The target is a bacterial transcriptional regulator of the Crp/Fnr family: MEKINQEESNCIDKVPVFNNLTYDEMSEIAMITSHREYQKYETIYLAGEESQRLYVVNSGKVKITRISESGKEQIIRVLEPGDFMGELSLFVPSPLESNAQTLEKTSVCIIEGNKLNQIIKKHPDIAIKILEEISTRLNDAENLIESLGLQDVEQRVANILLELSEGNNKINLKITKRDLASYIGVSRETLSRRLTDLQNKGIIEQEGQRKICILHREKLEDIAKLKV

The starting binder is a nanobody (VHH): EVQLVESGGGLVQPGGSLTLSCAASGFTFSRYHMAWYRQAPGKKRELVAGIGADGSPLYMDSVKGRFTISRDNAKNSVYLQMNSLRAEDTAVYYCAAIESRYGDDFYFRFYWGQGTLVTVSS

Predicted complex (target, then binder):
Amino acid sequence: MEKINQEESNCIDKVPVFNNLTYDEMSEIAMITSHREYQKYETIYLAGEESQRLYVVNSGKVKITRISESGKEQIIRVLEPGDFMGELSLFVPSPLESNAQTLEKTSVCIIEGNKLNQIIKKHPDIAIKILEEISTRLNDAENLIESLGLQDVEQRVANILLELSEGNNKINLKITKRDLASYIGVSRETLSRRLTDLQNKGIIEQEGQRKICILHREKLEDIAKLKV
Amino acid sequence: EVQLVESGGGLVQPGGSLTLSCAASGFTFSRYHMAWYRQAPGKKRELVAGIGADGSPLYMDSVKGRFTISRDNAKNSVYLQMNSLRAEDTAVYYCAAIESRYGDDFYFRFYWGQGTLVTVSS
Repeated sequence: MEKINQEESNCIDKVPVFNNLTYDEMSEIAMITSHREYQKYETIYLAGEESQRLYVVNSGKVKITRISESGKEQIIRVLEPGDFMGELSLFVPSPLESNAQTLEKTSVCIIEGNKLNQIIKKHPDIAIKILEEISTRLNDAENLIESLGLQDVEQRVANILLELSEGNNKINLKITKRDLASYIGVSRETLSRRLTDLQNKGIIEQEGQRKICILHREKLEDIAKLKV
Repeated sequence: EVQLVESGGGLVQPGGSLTLSCAASGFTFSRYHMAWYRQAPGKKRELVAGIGADGSPLYMDSVKGRFTISRDNAKNSVYLQMNSLRAEDTAVYYCAAIESRYGDDFYFRFYWGQGTLVTVSS
């Protein structure tokens, strides 16, 4: 027996901003959600485009970038399933401020802002959860600004390695070393040199392009903690 | 097997009224969120109105005040009363049932009817 006209969506149940909603409330959001698939390295949107949309990553991986005055790409954020983007233009129609590009085959859910506003009028807790996530992202941005202003390059490299490790001693980079360098505000050559320095000191071991093993976590933590 | 059968479409003059019906079978109707969507030629399918298991309605702004969604759980049916019809309401109207799963694997599954054509023309 053949199923005709059946569609499935997992986006809404993966989004933390909706976790306090009932299934009936999430069903209403699902009713206004559309879906689109993107190939690896495909552009989802560009800075300057007019938008009033929320994008939710269902599967895959997305980088959010801006182009500096020198023409260099700077990564603002890397998004995984359950993360969302486009929120800065969502409630106040405005040009998008950054680019979104996939890092692998990616599926997104798209919610039009004017339709979401109609749902929010019925379920105002959705707005509170979006504000909580935006507040978290703002705090993370402020912490990065402090890091760039107070830490030298070696400290920034050590801190990002500890952050990516998540308490483990093995790191599988989800992005290229070029993208990682952009994230911490250095050239790829500078990052490569600092990683090699750490390896020569016996603190890390690099395995190919994507794997880094922490050999002496305590020494890496000492480097990361060099302020005040 | 989930089945949704729409009826009640037709040709109507601007300012007129139609009632669309959707008969559902193959699932526990009283537990599902039901909705009406429409698709005009060359356009994407869009939500018109939804109604929860508890009877709570949701209307898109384009139809609010003109359309009324209702359900009869005893008859496994959902209805769309369309009043003050306009030319821009011309579309194929689709009934949808939205299944949400319980437990650790939360997801939404949509079931669609075949559609019923509504034409608003002089």

The site comprises the target's N-terminal segment, a helix running from Y23 to I32, and a second helical stretch bearing Q118, I119 and K122. Target M31 lies at its center, surrounded by binder H33, Y37, L47, I98 and F110. CDR2 reaches target E28, I119 and K122, while CDR3 covers M26, S27 and A30 and extends along the N-terminal segment. Residues are numbered sequentially along each chain, not by an antibody scheme.

All structures and changes in binding described here come from computational prediction, not from laboratory measurement. Each variant is made from, and compared with, the best design so far, called the working design.

## Variant 1: S56->L

The CDR2 edit S56->L is strongly disfavored by the calculation. Serine hydrogen-bonds to target K122, which a leucine side chain cannot do. Losing that bond may be the cause, but the variant cannot be placed reliably on the target, so its contacts are unknown.

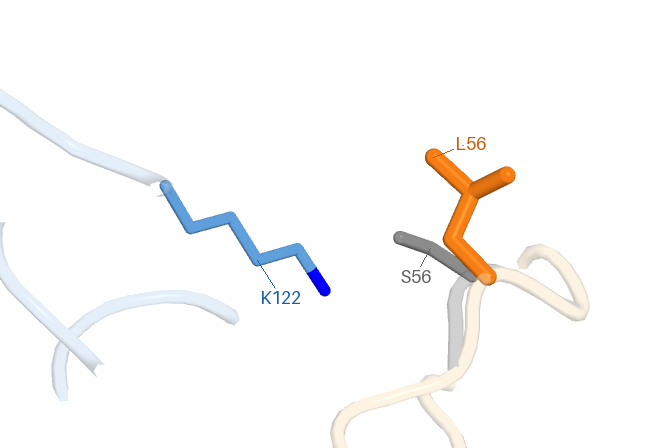
S56->L overlaid on the earlier pose near target K122, with the old side chain gray, the new one orange and target residues blue. Here and below, any dashes link polar atoms that lie close in one sampled model; a bond that most other predictions lack is treated as absent in the text.

## Variant 2: G52->L

With G52->L, also in CDR2, predicted binding is improved. Glycine makes no consistent contact, whereas leucine rests against target D24. Elsewhere, binder H33 gains a hydrogen bond to target S27, and binder Y37 loses its packing against M31. The added side chain probably fills open space beside the helix. This variant becomes the working design.

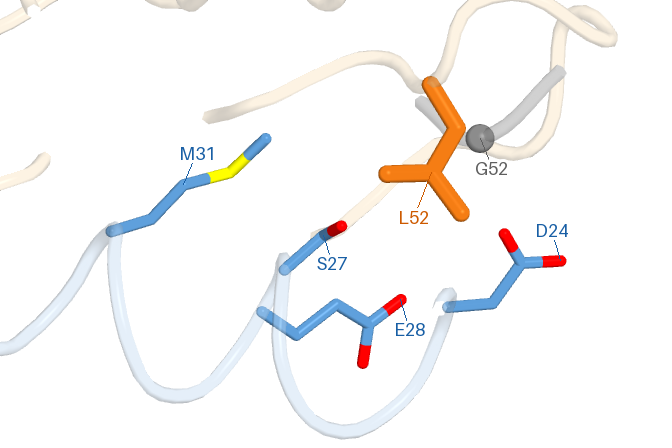
G52->L with target D24, S27, E28 and M31.

## Variant 3: G50->Y

The modelled interface deteriorates sharply with G50->Y in CDR2. Glycine only grazes target M31; tyrosine lies against M31 and E28 and hydrogen-bonds to E28. However, binder L52 shifts from target D24 to E28, and binder H33 loses its packing against S27. The ring seems to win its own contacts by displacing its neighbors.

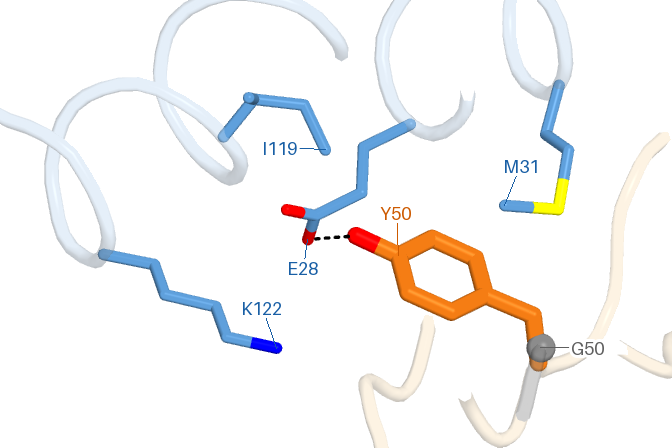
G50->Y with target E28, M31, I119 and K122.

## Variant 4: S100->V

The CDR3 edit S100->V leaves predicted binding essentially unchanged. Serine touches target Y23 and hydrogen-bonds to it, while valine merely brushes S27. Binder K44 also ceases to sit near the like-charged target R36, which might offset the loss. The working design keeps serine.

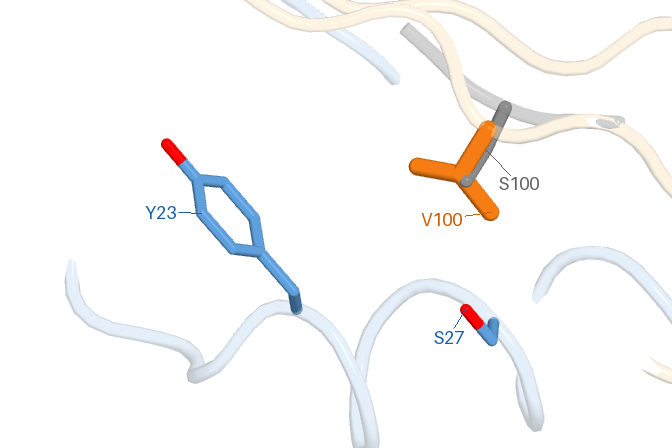
S100->V with target Y23 and S27.

## Variant 5: D54->S

D54->S in CDR2 is about level with the working design by the score. Aspartate sits near target D24, another negative charge. Serine removes that pairing but finds no stable partner, and binder Y111 gains contact with target I4. The repulsion apparently costs little, and the edit is not retained.

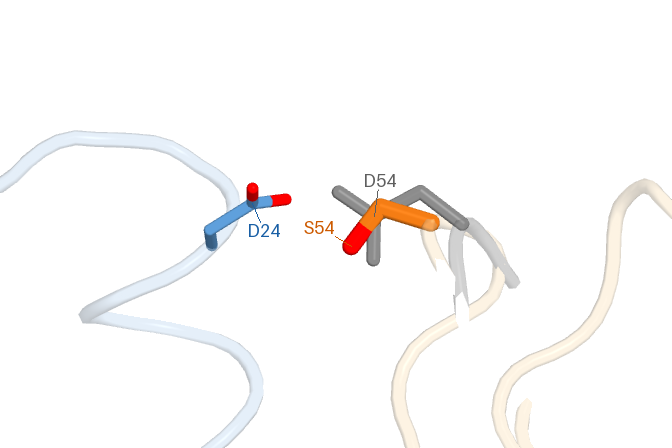
D54->S with target D24.

## Variant 6: Y107->D

In CDR3, Y107->D is expected to hurt considerably. Tyrosine makes only glancing contact with target S9 and N10, and aspartate with S9 alone. So small a difference in contacts does not explain the result.

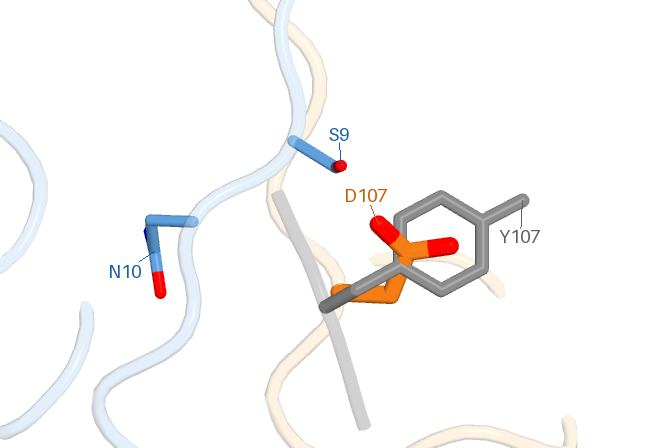
Y107->D with target S9 and N10.

## Variant 7: G50->L

G50->L is far inferior by the score. Glycine lies just within reach of target M31, and with leucine no dependable complex emerges. Together with the tyrosine result, this suggests that the position has no room for a bulky side chain, whether aromatic or aliphatic.

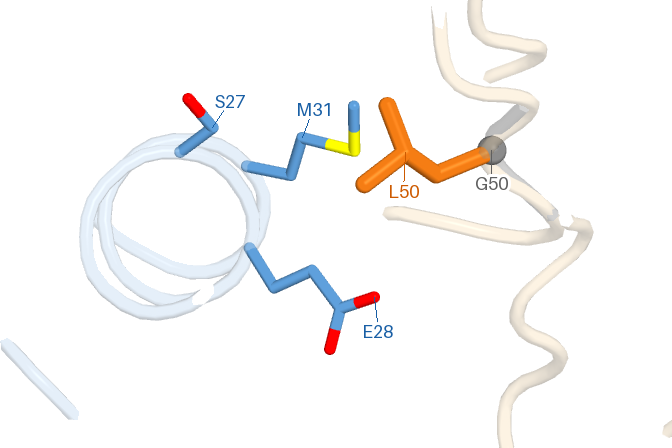
G50->L overlaid on the earlier pose, with target S27, E28 and M31.

## Variant 8: F110->V

Predicted binding is greatly reduced by F110->V in CDR3. Phenylalanine covers target A30 and M31, and its backbone hydrogen-bonds to that of E7. The variant's placement is uncertain, but valine is plausibly too short to cover this hydrophobic patch.

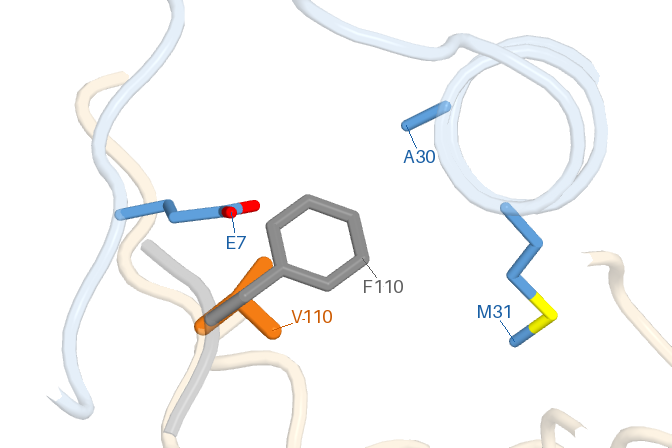
F110->V overlaid on the earlier pose, with target E7, A30 and M31.

## Variant 9: L58->R

The calculation heavily disfavors L58->R in CDR2. Leucine packs against target E28 and I119, bridging the two helices. Arginine could in principle pair with E28, yet the prediction settles on no trustworthy arrangement. A long, charged side chain may fit poorly beside nonpolar I119.

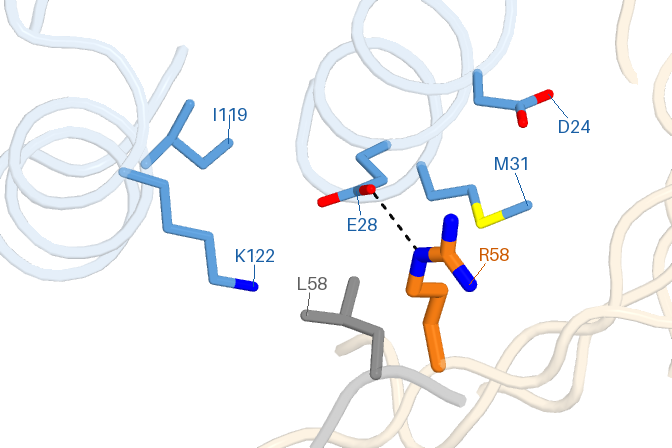
L58->R with target D24, E28, M31, I119 and K122.

## Variant 10: D105->G

The modelled interface improves with D105->G in CDR3. Aspartate has no lasting contact, and glycine only skims target D13, so the main changes lie elsewhere. Binder R101 gains a salt bridge to target E8, binder F106 meets I12, and binder L52 reaches E28. Binder F108 leaves target M26 and S27, and binder K44 is no longer near R36.

Glycine's flexibility may let the loop settle differently, and removing a negative charge near an acidic segment may also help. The edit joins G52->L in the working design.

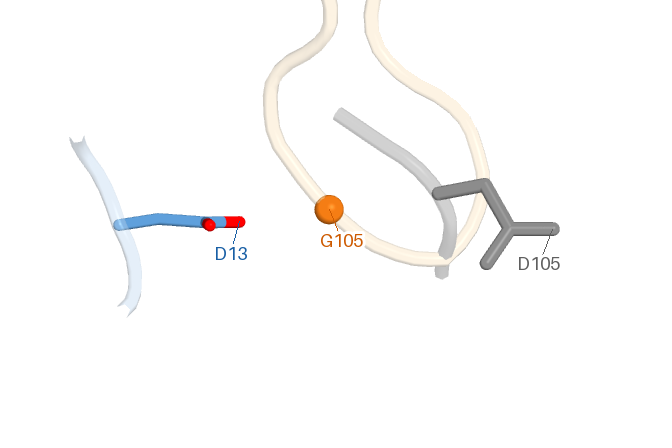
D105->G with target D13.

## Variant 11: F108->P

F108->P in CDR3 is expected to hurt severely. Phenylalanine now nestles among target S9, C11, I12, A30, T33 and H35, with a backbone-to-backbone hydrogen bond to S9. The variant yields no reliable binding geometry. Proline lacks both the aromatic ring and the backbone NH, and it restricts the loop, so any of these could be responsible.

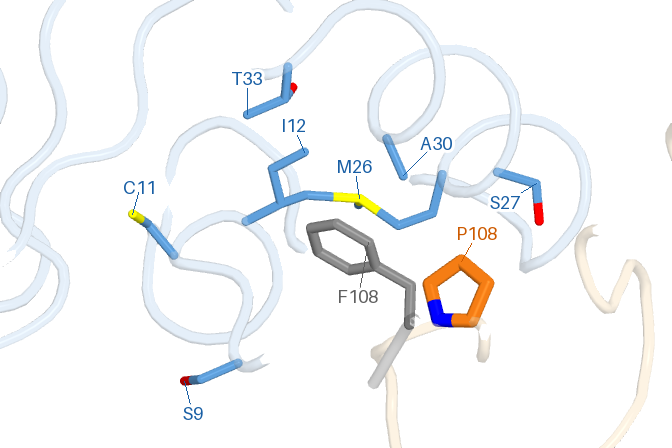
F108->P with target S9, C11, I12, M26, S27, A30 and T33.

## Variant 12: S100->L

By the score, S100->L is much inferior to the working design. Leucine still contacts target Y23 but loses serine's backbone hydrogen bond to it. Binder L52 parts from target E28 and binder F106 from S27, while R109 replaces R101 as the salt-bridge partner of target E8. New contacts from binder F110 and Y111 to target E7 and Q6 do not compensate. The larger side chain appears to disturb the loop's arrangement.

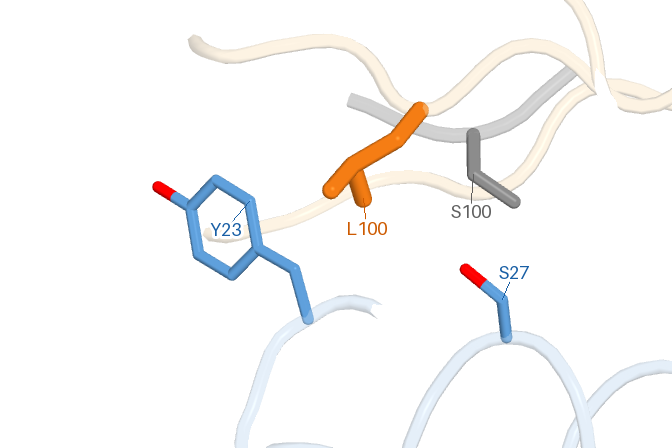
S100->L with target Y23 and S27.

## Variant 13: G50->L with G105 present

Repeated on the current working design, G50->L again reduces predicted binding steeply. Glycine's light touch on target M31 gives way to a complex that cannot be modelled with confidence. The change in CDR3 does not seem to relieve the crowding inferred here.

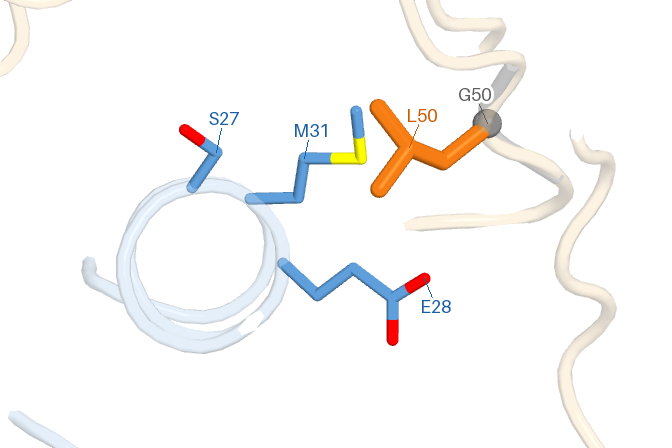
G50->L overlaid on the earlier pose, beside target S27, E28 and M31.

## Variant 14: S100->V with G105 present

This time S100->V is disfavored by the calculation, though less than leucine is. Valine stays against target Y23 without the backbone hydrogen bond. Binder F106 loses Y23, binder L52 loses E28, and target E8 again switches from binder R101 to R109. An edit that is neutral alongside D105 thus carries a cost alongside G105, perhaps because the rearranged loop depends on serine.

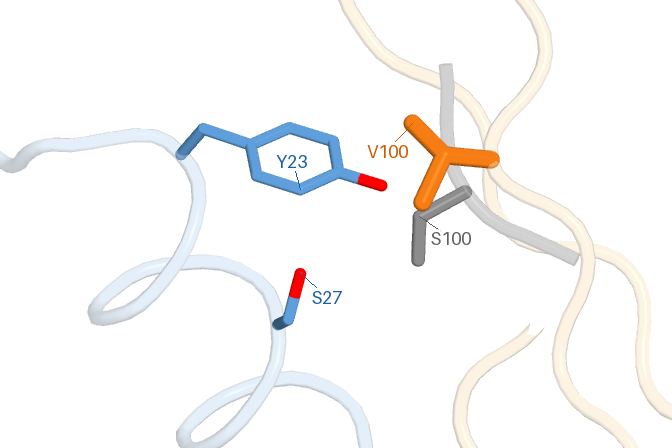
S100->V beside target Y23 and S27.

## Variant 15: Y107->R

Predicted binding is reduced with Y107->R. Tyrosine now lies against target E8 and N10; arginine keeps only N10 and forms no salt bridge to E8, which passes from binder R101 to R109. Binder F108 returns to target M26 and S27, while binder L52 and F106 lose E28 and I12, respectively. Much of the rearrangement that accompanies D105->G is undone.

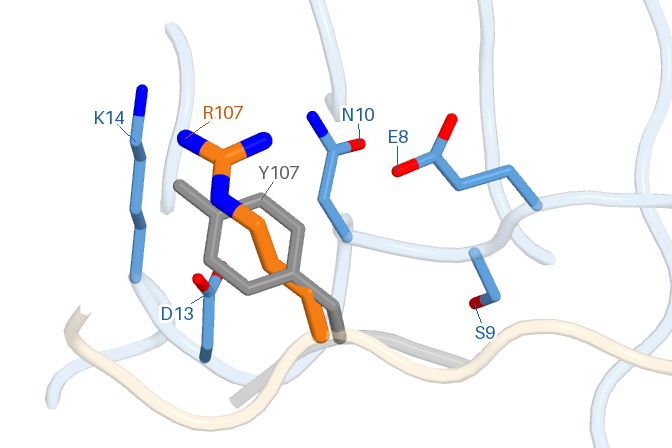
Y107->R with target E8, S9, N10, D13 and K14.

## Variant 16: Y107->N

With Y107->N, the modelled interface deteriorates greatly. Tyrosine's packing against target E8 and N10 dwindles to faint contact with S9 and N10. Binder F108 again meets target M26 and S27, binder L52 loses E28, and binder F106 loses I12 and S27. Since acidic, basic and neutral replacements all fare worse, the ring's size and shape probably matter more than charge.

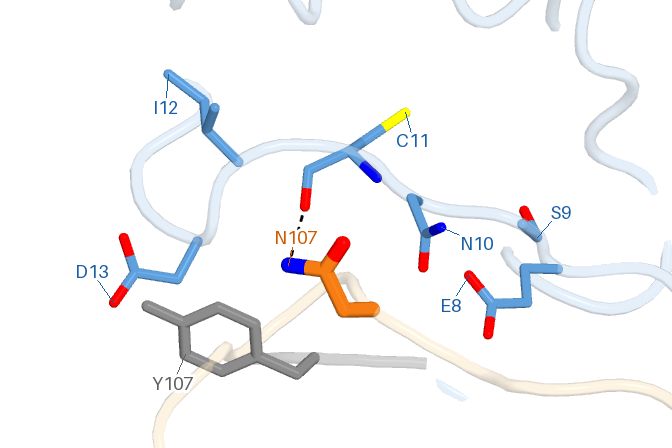
Y107->N with target E8, S9, N10, C11, I12 and D13.

## The resulting design

The best design overall carries G52->L and D105->G. It is far superior to the start by the score, and its interface is predicted with confidence.

Its sequence is: EVQLVESGGGLVQPGGSLTLSCAASGFTFSRYHMAWYRQAPGKKRELVAGILADGSPLYMDSVKGRFTISRDNAKNSVYLQMNSLRAEDTAVYYCAAIESRYGDGFYFRFYWGQGTLVTVSS

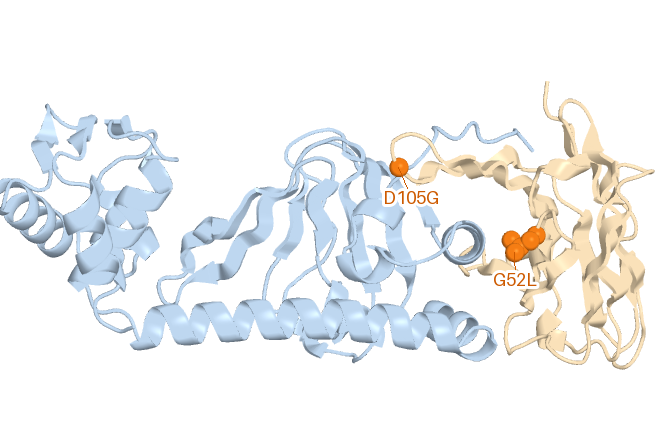
The whole final complex, with the target pale blue, the binder pale orange and the edited positions as orange spheres.

## What this target wants from a binder

The predictions favor largely hydrophobic coverage of the helix around target M31. Binder H33, L47 and I98 surround that methionine, F110 supplies an aromatic ring at A30, and leucines at 52 and 58 extend the packing to target D24, E28 and I119. Polar contacts line the second helix: binder E46 and D61 form salt bridges with target K115 and K121, and the backbone of binder P57 hydrogen-bonds to K122.

Along the target's N-terminal segment, the favored CDR3 presents aromatic F106, Y107 and F108, with glycine at 105 and R101 paired with target E8. A small serine at binder position 100 suits the contact with target Y23.

The predictions argue against bulk at binder positions 50 and 100, leucine in place of S56, arginine at 58, proline at 108, and loss of the rings at 107 and 110. They favor added packing where there is room for it, provided the neighboring contacts largely stay in place.